# A minibinder against an Acinetobacter heme-binding protein, one side chain at a time

The starting design is a 93-residue minibinder that lays its first two helices across a heme-binding protein from Acinetobacter. The structures described here are computed, and so is every effect on binding, which reflects how a structure prediction model rates the interface and not a measurement.

Target sequence: MKKVIAGLTLALSMSSYSFAENVQLAKQYNLDLNTAEKLASNAEQACQQINKHLAVVVLDRGGQPLIIKRHETVGPHNALAAQKKAFTALSTKTPTTVFSQNARQNIESQNLTSFSELLLLGGGFPVLYQNEVVGAIGIAGSGGSKNDDWCAEQAIKMTFK

Starting binder sequence: SASSAQIERIAEKAFNDMNELFGPPDGKESEELIEDPIGFARELFESAKFVHPELTDADMDDLYQRVLGKAEAAGNKFLADIIRRGYERYKAQ

The predicted pose of the binder on its target:
Amino acid sequence: MKKVIAGLTLALSMSSYSFAENVQLAKQYNLDLNTAEKLASNAEQACQQINKHLAVVVLDRGGQPLIIKRHETVGPHNALAAQKKAFTALSTKTPTTVFSQNARQNIESQNLTSFSELLLLGGGFPVLYQNEVVGAIGIAGSGGSKNDDWCAEQAIKMTFK
Amino acid sequence: SASSAQIERIAEKAFNDMNELFGPPDGKESEELIEDPIGFARELFESAKFVHPELTDADMDDLYQRVLGKAEAAGNKFLADIIRRGYERYKAQ
């Protein structure tokens, strides 16, 4: 009786492996809240070096906000602007300024600019790990999209040294 | 130059970008805080010209009038002011 129970347990384990082979699920790195907090803090520190406050949004791989932070002196519209910049970078896997350059030079990329979800202003960067997009950061309200872009790039550099 | 249909698509996108951000105003910002929305509108006109280099100066004026008209039709005086002042800055460059 005990030996039969042990043999049945092994057979059930083999059946489980068979079912897993019939359905495959993706395993992908995703940005976590702790790293999103570091990215946002580093973006604030970078913008402080140029005497600017900001709104910053960090999205996970699925485009869901992990962090939304706006300094109280930065206009409220900048939180959504930052989110749209992050989403643009996430969706295109490309910094928002680079996507604008691609849209100028390529009609297929230019057609993508018609989507309401995309905002073609500097300040959006994909967050990469091992050449895989794991999330995105977007910045608005630092005095112009060139500043936003610089603060976002520095935040990534400071976080992923 | 751009066709009327192309200018309308660009205008619709620019309006939707600004209207989403400034559509339901919850009070006026101070003059210091209004500078950022005006700058945002200027940057959207710069982006449109950059992405669509075939737009002439006349096409850009047409684009501006369409975007302003959409804001006025929506009854959003704050957005209309931002668009007008943003385009003035765009042209001054």

Binder helix 1 runs from Lys13, beside the target's long loop of residues 115–121, to Glu20 and Leu21, which rest on the target helix bearing His77, Leu80 and Lys84. Binder helix 2 meets target His77 with Asp36, crosses target Leu121, and reaches a second target helix around Arg104 with Phe50. Each mutant below carries one substitution and is compared with the template, meaning the best design up to that point.

## The two ends of helix 2

What does Leu33→Tyr do near the start of binder helix 2? It is predicted to be helpful, and the mutant becomes the template. The leucine has no lasting contact with the target, whereas the tyrosine lies against target Gly75 and Pro76, where a loop turns into a helix. Glycine leaves the backbone exposed and proline offers a nonpolar ring, so this surface probably suits a flat aromatic side chain.

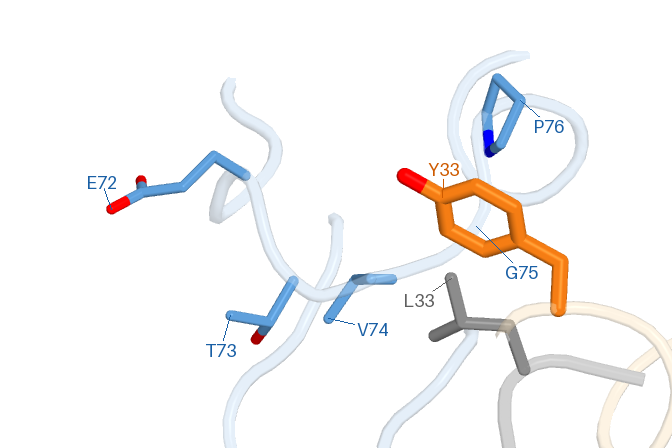
Leu33→Tyr beside target Val74, Gly75 and Pro76, with the old side chain in gray, the new one in orange and target residues in blue. These views use one predicted model apiece and draw its polar contacts as dashes; the text follows the consensus of the predictions, so the two can differ.

How does Phe50→Gln fare at the other end of the helix? It brings a large predicted loss, so Phe50 stays. The phenylalanine touches target Ser100, Gln101 and Arg104, and its backbone hydrogen-bonds to Arg104. Glutamine keeps the serine and glutamine contacts but lets go of the arginine. Nearby, binder His52 loses target Gln110, while binder Val51 picks up target Thr113. The ring may be what holds the arginine in position for the backbone bond.

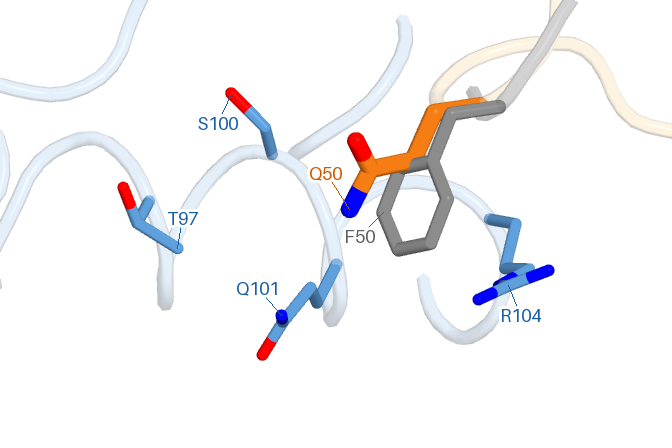
Phe50→Gln with target Ser100, Gln101 and Arg104.

## Helix 1 and the middle of helix 2

What follows from Leu21→Arg in helix 1? Predicted binding is sharply reduced, and the template is kept. Leucine sits on a nonpolar patch formed by target Leu80 and Ala81. The arginine mutant cannot be placed reliably, so its contacts are unknown, but burying a charge there, close to target Lys84, would likely be costly.

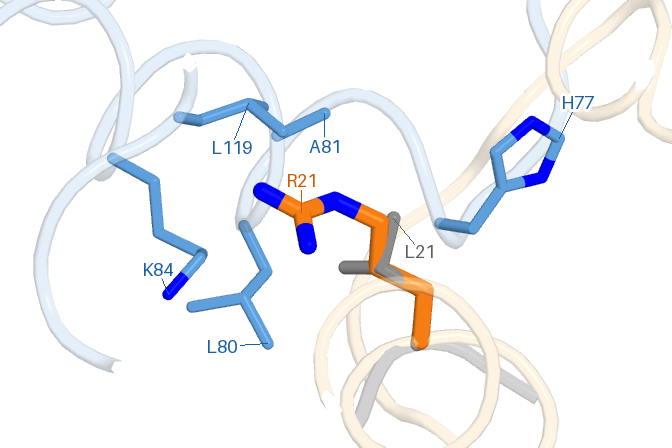
Leu21→Arg, with the mutant laid onto the earlier design's pose, near target Leu80, Ala81 and Lys84.

And Lys13→Arg, two turns earlier? This is predicted to be strongly deleterious and is dropped. Lysine touches target Ser114 and Phe115 and donates a hydrogen bond to the backbone of Leu118. Arginine bonds to the backbone of Phe115 instead and leaves Ser114. Binder Asp17 also loses target Leu119, and binder Ser47 loses its bond to the backbone of target Leu120. Since the charge is the same, the loop seems to care about the shape and reach of the donor.

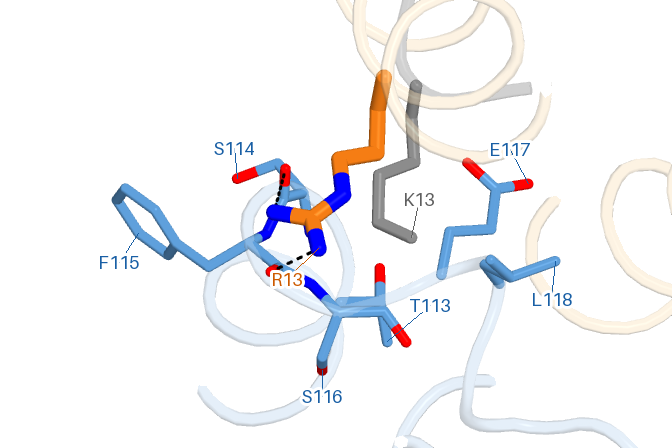
Lys13→Arg alongside target Ser114, Phe115 and Leu118.

Where does Glu43→Tyr, midway along helix 2, rank? Far lower than the template, which keeps its glutamate. Glu43 nestles against target Ser145 and hydrogen-bonds to both its side chain and its backbone. No trustworthy arrangement emerges for the mutant, though a bulky ring with a single hydroxyl is plausibly a poor stand-in for that carboxylate.

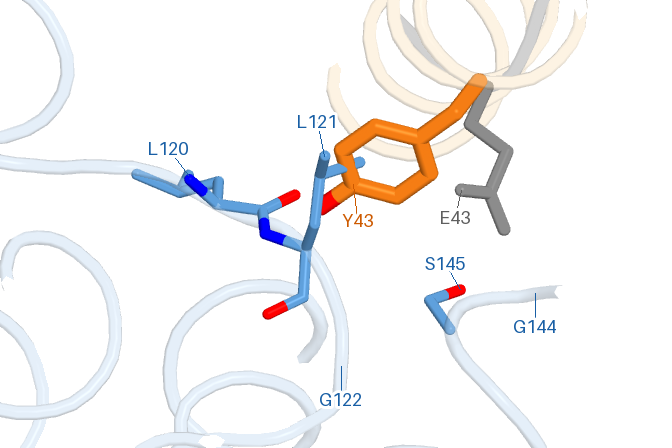
Glu43→Tyr, with the mutant laid onto the earlier design's pose, near target Gly144 and Ser145.

## The connecting loop and the later turns of helix 2

What happens with Pro25→Tyr, in the loop between the two binder helices? The result is a predicted gain, and Tyr25 joins Tyr33 in the template. Proline makes no consistent contact, while tyrosine reaches target Pro76 and His77. Binder Asp36 gives up its close packing against His77, but the newly covered surface appears to outweigh that.

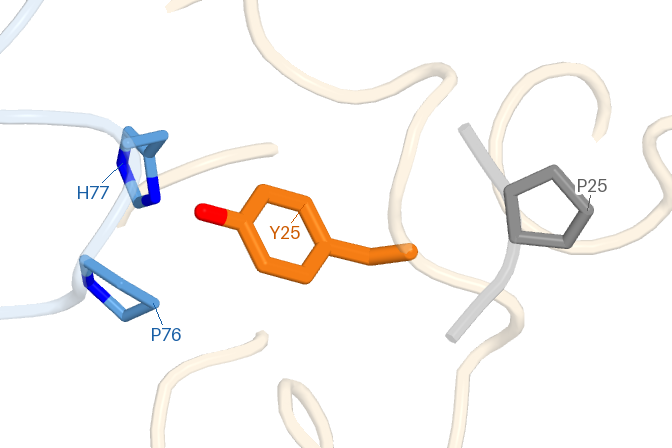
Pro25→Tyr, with the old binder laid onto the new pose, beside target Pro76 and His77.

Does Leu44→Phe in helix 2 make a difference? It is predicted to be neutral, so leucine remains. Leu44 touches target Leu121, and the larger ring adds target Leu119. Meanwhile binder Phe40 moves off Leu119 and onto target His77 and Ala81. The neighbors seem to share out the nonpolar surface differently, with little net effect.

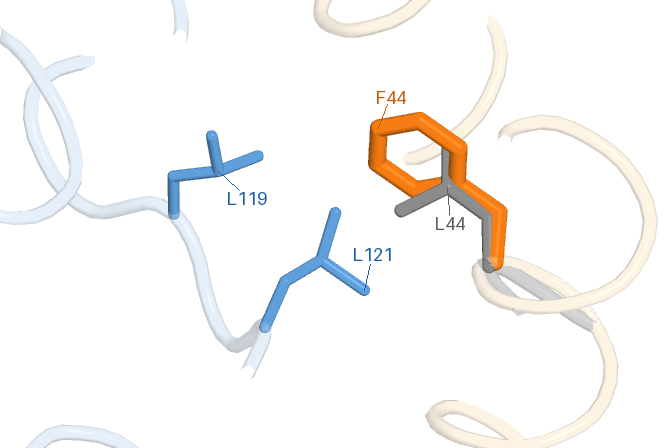
Leu44→Phe with target Leu119 and Leu121.

What about Phe50→Tyr, which adds a hydroxyl to the ring? Predicted binding is essentially unchanged, and the template stays as it is. Tyrosine preserves the contacts with target Ser100, Gln101 and Arg104, including the backbone hydrogen bond. Set beside the glutamine mutant, this suggests that the aromatic ring is what matters here.

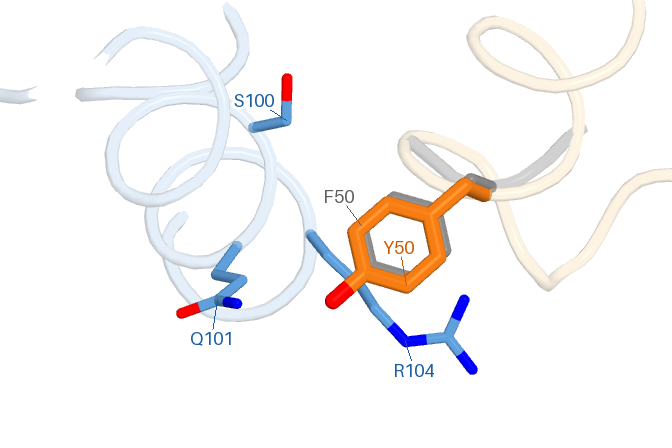
Phe50→Tyr with target Ser100, Gln101 and Arg104.

How does the design respond to Leu44→Gly? The substitution is predicted to be very harmful and is not kept. With no side chain, the position loses target Leu121, and a new contact between binder Glu43 and target Gly144 does not compensate. Both leucine and phenylalanine supply nonpolar bulk, whereas glycine probably leaves a gap and may also loosen the helix.

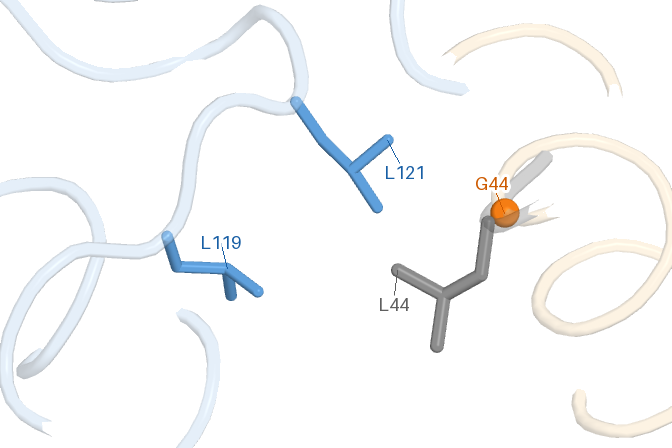
Leu44→Gly opposite target Leu119 and Leu121.

Back in the loop, what is the effect of Tyr25→Phe? It is predicted to be harmless but offers no clear advantage, so Tyr25 is carried forward. Either ring rests on target Pro76 and His77. The earlier predicted gain at this position therefore seems to owe little to the hydroxyl.

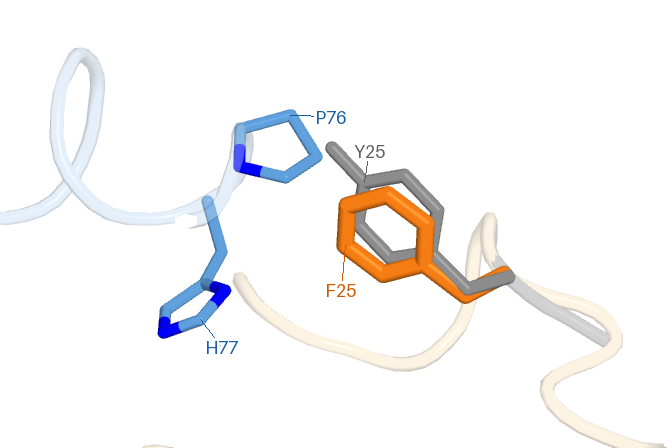
Tyr25→Phe beside target Pro76 and His77.

## The face of helix 1

What comes of Asp17→Trp? A large predicted loss, which leaves the template unchanged. In the current template the aspartate only grazes target Ser116, Leu118 and Leu119. Tryptophan reaches target Lys84, and binder Asp36 settles against target His77 again, but binder Lys13 loses target Ser114, Phe115 and its bond to the Leu118 backbone. The big ring may be levering that lysine away from the loop.

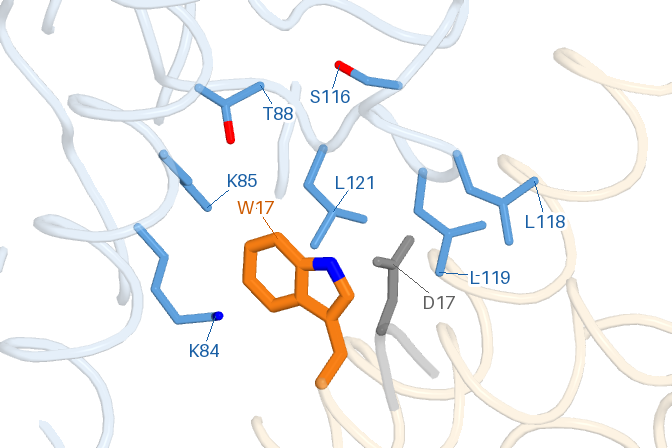
Asp17→Trp among target Lys84, Ser116, Leu118 and Leu119.

How does Asp17→His compare with the template? It too ranks far lower, and aspartate stays. This mutant's placement is too uncertain for contacts to explain the result. Both replacements add a ring and remove a negative charge, so either small size or charge could be what this lightly engaged position needs.

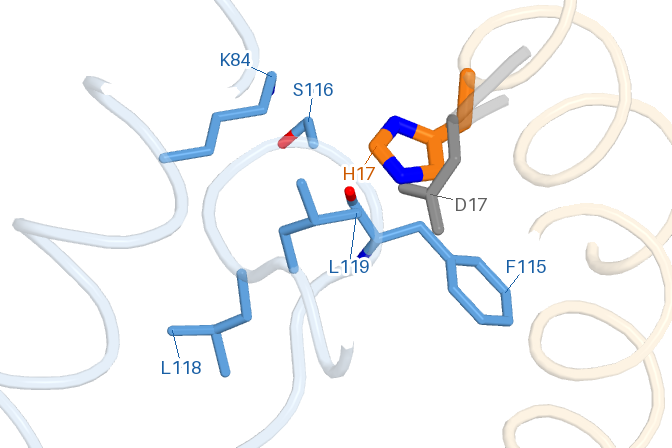
Asp17→His near target Ser116, Leu118 and Leu119.

What does Leu21→Ile change? Very little in predicted binding, and Leu21 is retained. Isoleucine keeps target Leu80 and Ala81 and adds His77 and Lys84, while binder Glu20 slips off Leu80. A longer list of neighbors need not mean a better interface. Taken with the arginine mutant, this points to a site that favors a medium-sized nonpolar side chain and accepts either branching pattern.

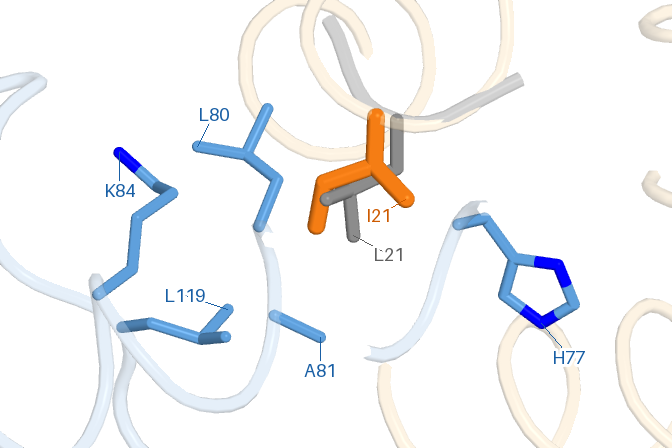
Leu21→Ile with target His77, Leu80, Ala81 and Lys84.

Next door, how does Glu20→Tyr turn out? It is predicted to be deleterious and is set aside. Glutamate lies along target Leu80 and Lys84 and forms a salt bridge with the lysine. Tyrosine still touches Lys84 but has neither the charge pairing nor the Leu80 contact, and those losses probably account for the drop.

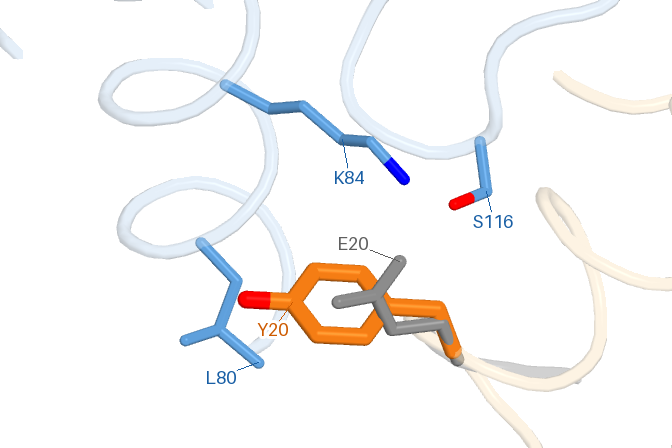
Glu20→Tyr near target Leu80 and Lys84.

## Helix 2 opposite target His77

What does Pro37→Met do, early in helix 2? Predicted binding is greatly improved, and this mutant becomes the template. Proline touches only target His77, while methionine covers Pro76 as well. Its neighbors engage more too: binder Tyr33 reaches target Val74, and binder Asp36 presses against His77 and bonds to the backbone of target Gly75. Binder Phe40 does lose target Leu119. The flexible side chain may fit this surface better, and removing proline may also let the helix settle, but this one mutant cannot separate the two effects.

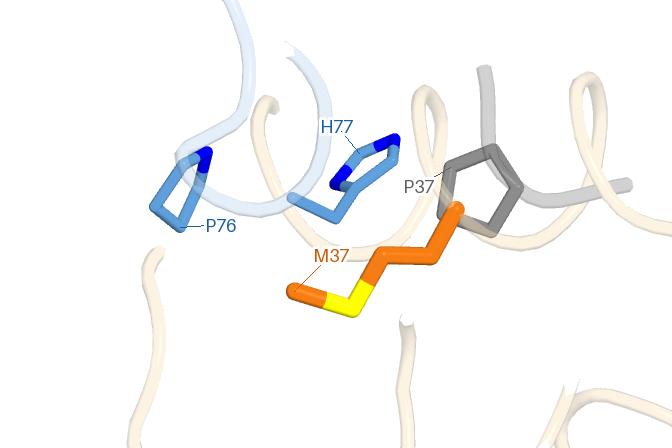
Pro37→Met beside target Pro76 and His77.

One turn along, what is the verdict on Phe40→Trp? It is predicted to be harmful, so Phe40 stays. Phenylalanine sits among target His77, Ala81 and Leu121. Tryptophan keeps these, adds Lys85 and Leu119, and hydrogen-bonds to Asn78, while binder Tyr25 gains a bond to the His77 backbone. However, binder Asp36 loses its bond to target Gly75, binder Met37 leaves target Pro76, and binder Val51 leaves target Leu120. The larger ring seems to win its own contacts at the expense of the fit along the helix.

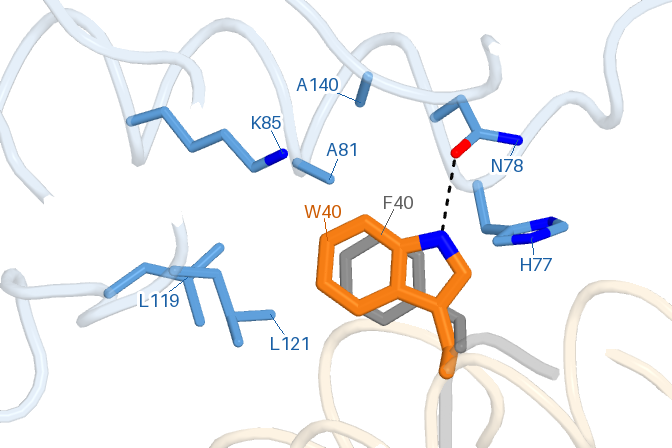
Phe40→Trp among target His77, Asn78, Ala81, Lys85, Leu119 and Leu121.

## The whole interface

The best design overall carries Leu33→Tyr, Pro25→Tyr and Pro37→Met. It ranks far higher than the starting design, and its interface is predicted with confidence.

Final binder sequence: SASSAQIERIAEKAFNDMNELFGPYDGKESEEYIEDMIGFARELFESAKFVHPELTDADMDDLYQRVLGKAEAAGNKFLADIIRRGYERYKAQ

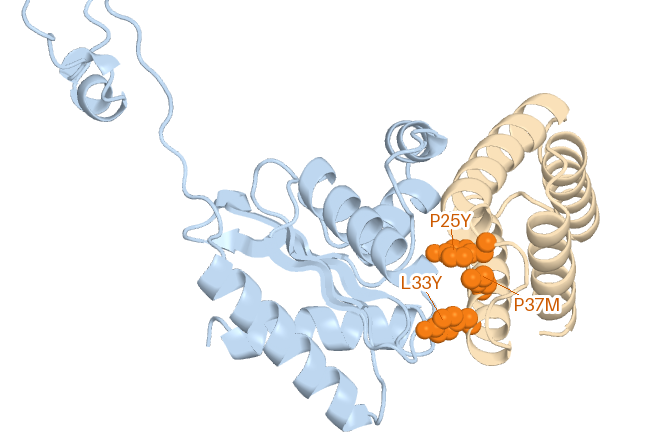
The final complex, with the target in pale blue, the binder in pale orange and the substituted side chains Tyr25, Tyr33 and Met37 as orange spheres.

## What this target wants from a binder

The predictions favor a binder that wraps the start of the target helix at Gly75, Pro76 and His77, and every retained substitution adds contact with Pro76. On the binder, that means an aromatic ring at position 25, tyrosine at 33 and methionine at 37, arranged around the hydrogen bonds of Asp36, which is itself untested.

Across the rest of the binder's face, they favor leucine or isoleucine at 21, phenylalanine over tryptophan at 40, leucine or phenylalanine at 44, and phenylalanine or tyrosine at 50, next to target Arg104. The polar residues to preserve are Lys13 for the backbone of target Leu118, Glu20 for target Lys84 and Glu43 for target Ser145, along with Asp17 despite its faint contact.

The predictions argue against putting a charge on the nonpolar patch under binder position 21, removing the bulk at 44 or the ring at 50, and swapping the acids at 17, 20 or 43 for rings. Even arginine in place of Lys13 is strongly disfavored. Added side-chain surface is predicted to help where the binder leaves the area around target Pro76 uncovered, and enlarging the nonpolar residues in the center of the interface brings no predicted gain.